Scientist: How does this starting nanobody sit on its target, an HMA domain-containing protein from Clostridia?

Target: MSSEFRSWRVGGLDSNASRDHLQNSLQEMRSVNDVKVNISERAVSFSFNPEVVSENFIKHTINTLGYSVQENLTKE

Starting design: QVQLVESGGGLVQAGGSLRLSCAASGSPFGSSTIGWYRQAPGKQRELVAAIIGGDIPPYADSVKGRFTLSRDNAKNTVYLQMNSLKPEDTAVYYCNVLQKDGYWGQGTQVTVSS

Backbone model:
């Protein structure tokens, strides 16, 4: 199965509650895996299958949850 | 458990329109995290549109501007209005919760002829 990785800086990660909320919400999504939210870096990382869900869909989901996707931190 | 039943598929010529329905049986929709997926032969299910909280439902780039999601809470139903259909939209369409623990229904076949 194909798998891609993204790491993004995310606005709104201000507390352990916001970290847990974003972590749990993304971890429950189909085809989004290995979710890690790092509050000190204000970053989220995850893997996904681009044949099933586009990264733009995941970005919109994060925005709808109340966070803002800011900087692409993905190391290529 | 909420069971979701898809309907409204059919055969349509390119440029045509169809409206798909996703009806919940048993219980009303709980949270508002319902998505429409499609699966063409030999491909995996692809998320094309979703109702996630907020003002504007996300859409896949391939359907943006042509597909519109709406919800009728009185009928406990989510609709996918598909306009300007193309042959590449041919697939079995499924609705499901976005969470991993949802169950797939039988889907509804959409066939767009050229």

Colleague: The structures and binding changes here are computed predictions, not observations. Numbering runs sequentially along each chain, without an antibody scheme. The binder's CDR3 backbone hydrogen-bonds to target loop residue R30. Binder L47, A50, I52 and P58 cover the target helix carrying F57, H60 and T61, and L47 also pairs backbones with target V52.

Scientist: What would you expect N96W+K100E+G102Y to do to binding?

Colleague: Probably weaken it greatly. Binder N96 grazes target R30, G102 bonds to it through the backbone, and K100 hydrogen-bonds to target Q27, E28 and N33. The variant cannot be placed reliably, so crowding or repulsion from target E28 is only a guess.

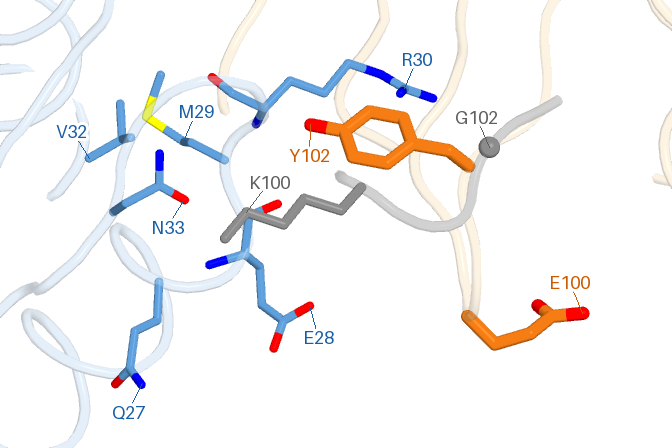
K100E+G102Y overlaid on the earlier pose near target E28, R30 and N33, with old side chains gray, new ones orange and target residues blue. These views use one predicted model apiece and draw its polar contacts as dashes; the discussion ignores those that don't recur across predictions.

Scientist: Verdict on N96R+V97Y+L98F?

Colleague: Predicted to be strongly detrimental. Binder V97 and L98 hold target R30 through their backbones. An arginine at 96 might repel R30, but no dependable pose emerges to show it.

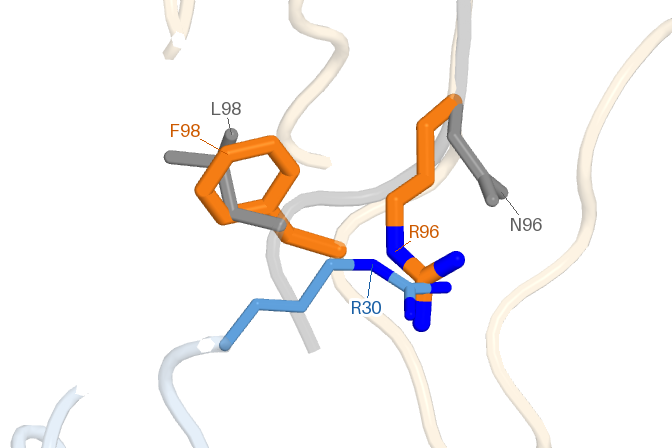
L98F+N96R overlaid on the earlier pose beside target R30.

Scientist: Label G54L+L98Y+K100N as gain, loss or neutral.

Colleague: A large predicted loss. Binder G54 skims target T64, while L98 and K100 grip the stretch around target R30. The new arrangement is uncertain, so the cause stays open.

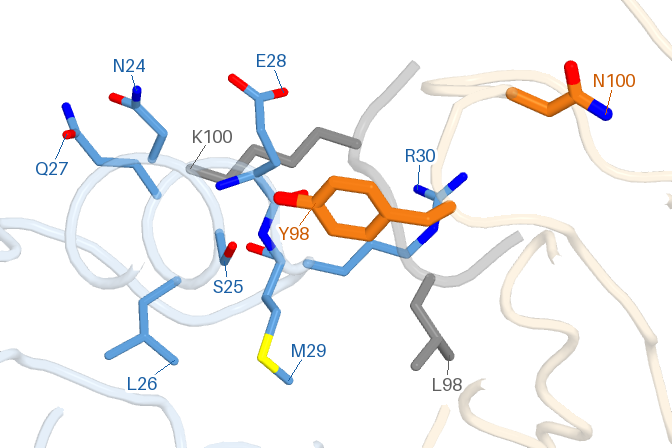
L98Y+K100N overlaid on the earlier pose along target N24 to R30.

Scientist: Would ordering I52L+Y59F+Y103L give me a better binder?

Colleague: No, a predicted equivalent, so the start stays. Leucine at 52 keeps target T61 and adds T64, while binder position 59 remains marginal and 103 makes no lasting contact.

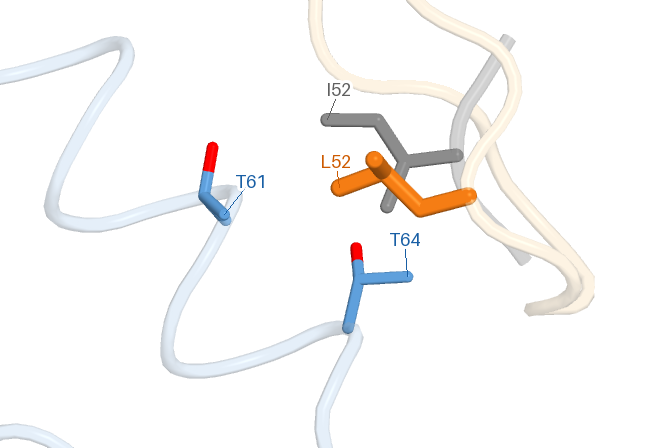
I52L beside target T61 and T64.

Scientist: Does P58Q+Y59M reduce affinity?

Colleague: Yes, it is expected to. Binder P58 rests on target F57 and H60, whereas Y59 only brushes F57. Polar glutamine may suit that aromatic surface poorly, though its placement is unresolved.

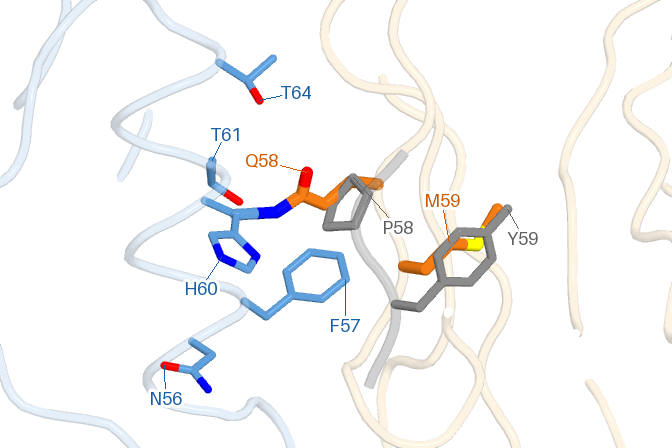
P58Q+Y59M near target F57 and H60.

Scientist: Does G54Y+P58K+G102A improve binding, or is it a liability?

Colleague: A serious predicted liability, with no trustworthy pose. Lysine brings charge where proline meets target F57 and H60, and replacing the glycines near target T64 and R30 could strain the binder's loops.

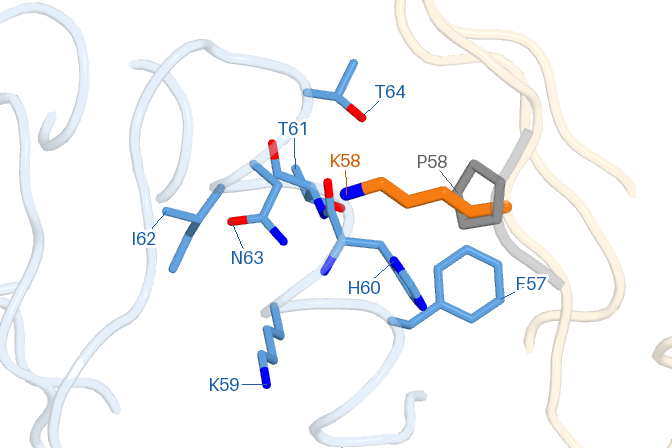
P58K overlaid on the earlier pose near target F57, H60 and T64.

Scientist: What should G53D+G54E+Y59L do to binding?

Colleague: Probably weaken it. The binder glycines only skim target T64, and Y59 skims target F57. With the variant's position uncertain, those faint contacts explain little.

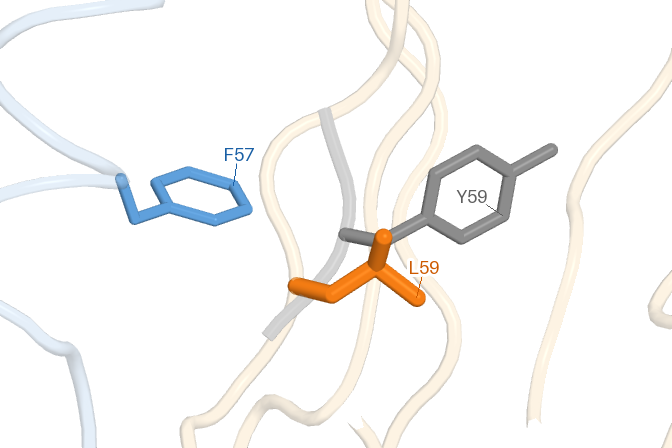
Y59L beside target F57.

Scientist: Verdict on Y59F+L98T?

Colleague: Detrimental in the prediction. Y59F also appears in the neutral trial, so suspicion falls on L98T. Threonine might disturb the backbone pairing with target R30, but there is no settled pose to check.

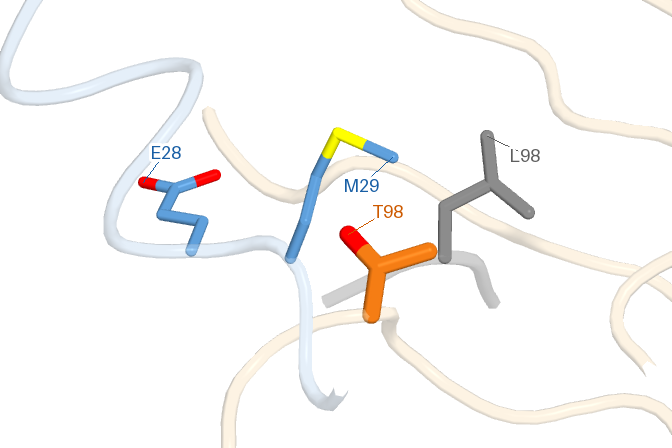
L98T near target E28 and M29.

Scientist: Is I52F+P58S+V97Y a gain, a loss or neutral?

Colleague: Neutral, as modelled, so it is not kept. Binder F52 still meets target T61, and Y97 retains the backbone bond to target R30. Serine at 58 keeps target F57 but gives up H60. Binder I56 gains packing on target T64, while K100 loses its packing on R30, perhaps an even trade.

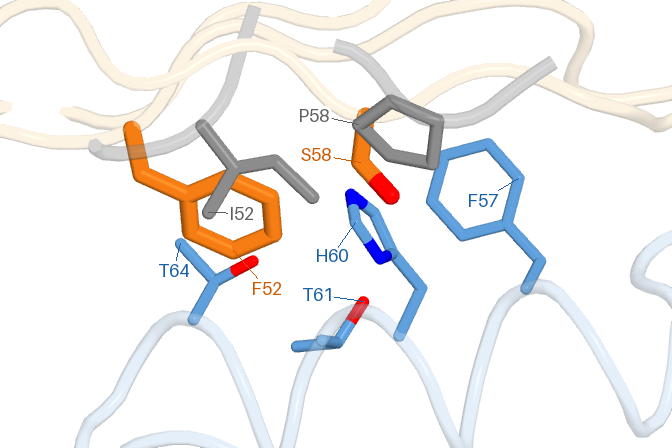
P58S+I52F with target F57, H60, T61 and T64.

Scientist: Would ordering G53S+P58V+Q99S give me a better binder?

Colleague: Yes, by prediction, and it becomes the best design so far. Valine at 58 keeps target F57 and H60 and reaches T64, which binder I56 now meets too. Serine at 99 keeps the backbone bond to target R30 and adds packing on E28, while serine at 53 just grazes target T64 and L65. Broader nonpolar cover of the helix plausibly helps, though no substitution is isolated.

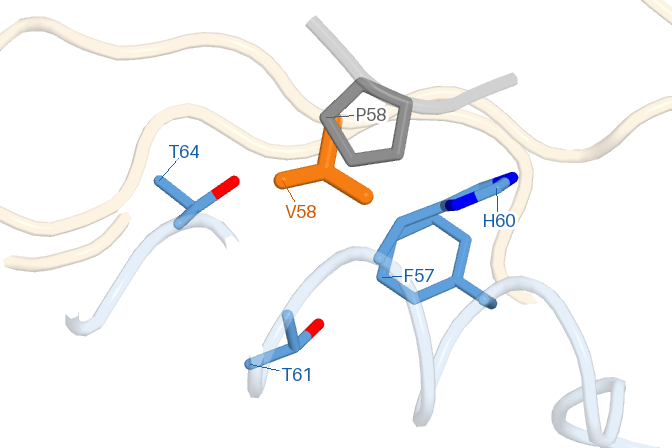
P58V with target F57, H60, T61 and T64.

Scientist: On that design, does I56T+Y59E+N96S reduce affinity?

Colleague: Yes, predicted affinity falls sharply. Threonine at 56 still meets target T64, position 59 stays peripheral, and binder S96 and T33 gain hydrogen bonds to target R30 and E28. Binder A60 picks up target F57, but binder Q44, A50 and I52 lose their packing on target V52, F57 and T64, respectively. The added bonds apparently cannot repay that.

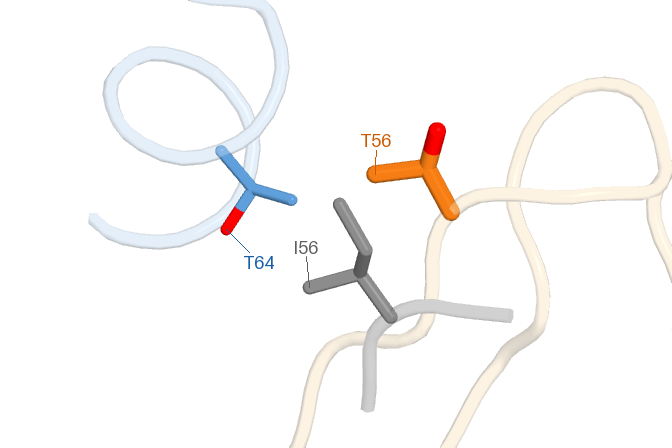
I56T beside target T64.

Scientist: Is S53R+Y59F+L98P an improvement or a liability?

Colleague: A predicted liability. Arginine at 53 lies against target S25 and forms a salt bridge with E28, and position 59 stays marginal. Proline at 98 touches target E28 but, lacking an amide hydrogen, loses the backbone pairing with R30. That loss, with binder K100 releasing target Q27, may outweigh the salt bridge.

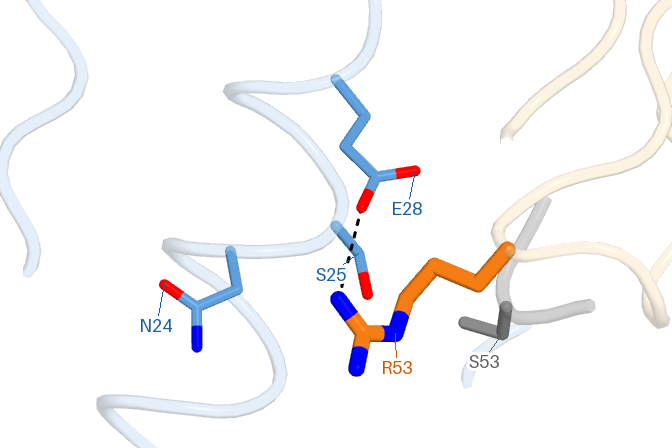
S53R near target N24, S25 and E28, with the old binder overlaid on the new pose.

Scientist: What would you expect from I56E+S99E?

Colleague: Probably weaker binding. Both positions keep their contacts, 56 with target T64 and 99 with target E28 and R30. However, binder E99 puts a negative charge close to E28, a likely source of repulsion.

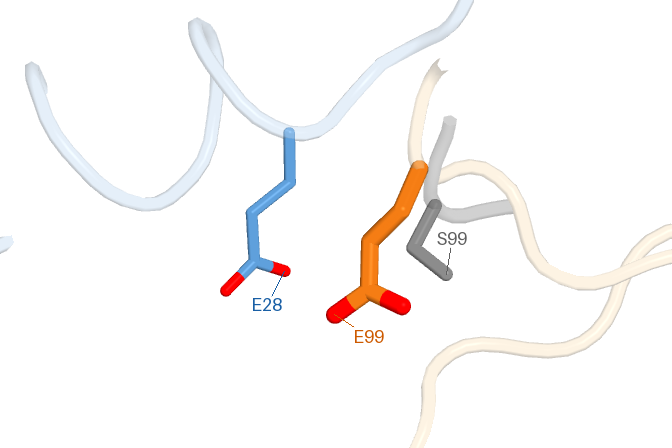
S99E beside target E28.

Scientist: Verdict on Y59S+L98F?

Colleague: Strongly detrimental, as computed. Binder Y59 only brushes the target helix, whereas L98 pairs with target R30. The new pose is unreliable, but every trial replacing L98 fares worse, suggesting that leucine matters.

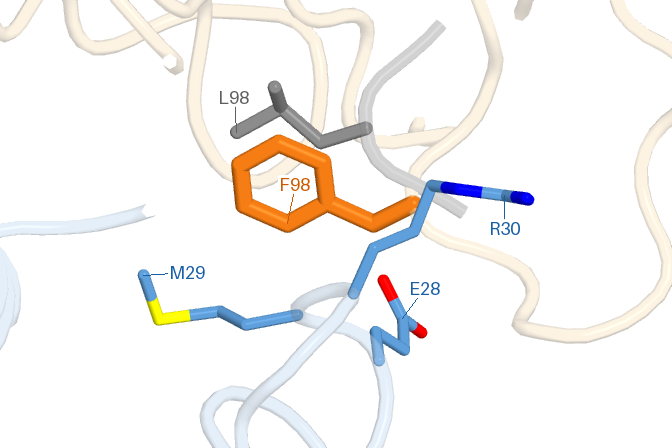
L98F near target E28, M29 and R30.

Scientist: Label T33G+I52V as gain, loss or neutral.

Colleague: A predicted gain, and the new best design so far. Binder position 33 has no steady contact before or after, and valine at 52 keeps target T61 but drops T64. The contacts don't explain the gain, though smaller residues might let the binder settle closer.

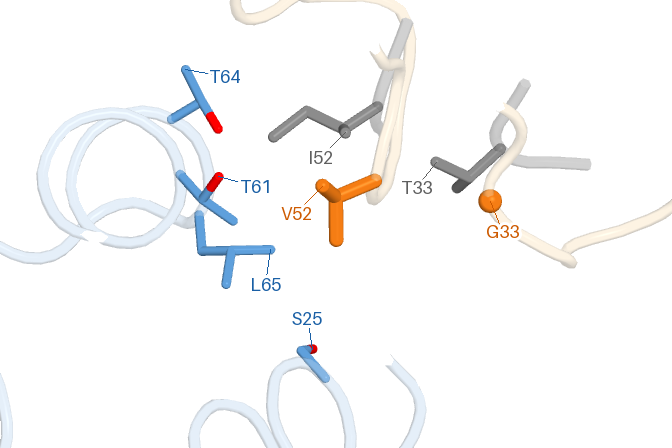
I52V+T33G with target S25, T61, T64 and L65.

Scientist: Would adding S32K+D55G+K100S give me a better binder?

Colleague: Yes, a better predicted binder, so these are kept. Binder K32 newly grazes target E28, and position 55 stays out of contact. Serine at 100 gives up the bond to target Q27 and only brushes R30, which binder S99 and W104 also release. In exchange, binder S53 hydrogen-bonds to target E28 through backbone and side chain, and binder V52 shifts from target T61 to M29. Adding a lysine at 32 and removing an aspartate may ease the approach to acidic E28.

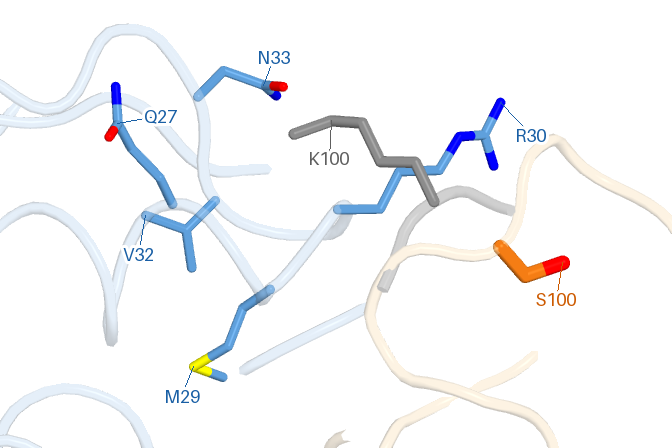
K100S near target Q27, R30 and N33.

Scientist: Which design comes out best overall?

Colleague: That one, predicted to bind far better than the start. It carries S32K+T33G+I52V+G53S+D55G+P58V+Q99S+K100S.

Final design: QVQLVESGGGLVQAGGSLRLSCAASGSPFGSKGIGWYRQAPGKQRELVAAIVSGGIPVYADSVKGRFTLSRDNAKNTVYLQMNSLKPEDTAVYYCNVLSSDGYWGQGTQVTVSS

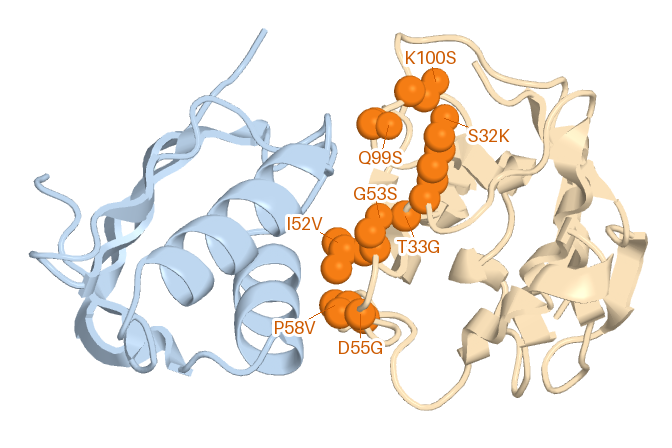
The final complex, with the target pale blue, the binder pale orange and side chains that differ from the start as orange spheres.

Scientist: What does this target want from a binder?

Colleague: The predictions favor nonpolar cover of the target helix from F57 to T64, supplied by binder L47, A50, I56 and V58. Target M29 takes aliphatic side chains at binder 52 and 98. Around target E28, small residues are favored, with binder G33, S53 and S99 all bonding through their backbones. Binder L98 pairs backbones with target R30, and binder L47 with target V52. At the edges, polar binder Q44 bonds to target E51, and binder D61 to target N56 and H60.

The predictions argue against replacing binder L98, placing an acid at 99 or a long polar side chain at 58, enlarging G54, and trading packing for extra hydrogen bonds. These remain inferences, because every substitution comes with others.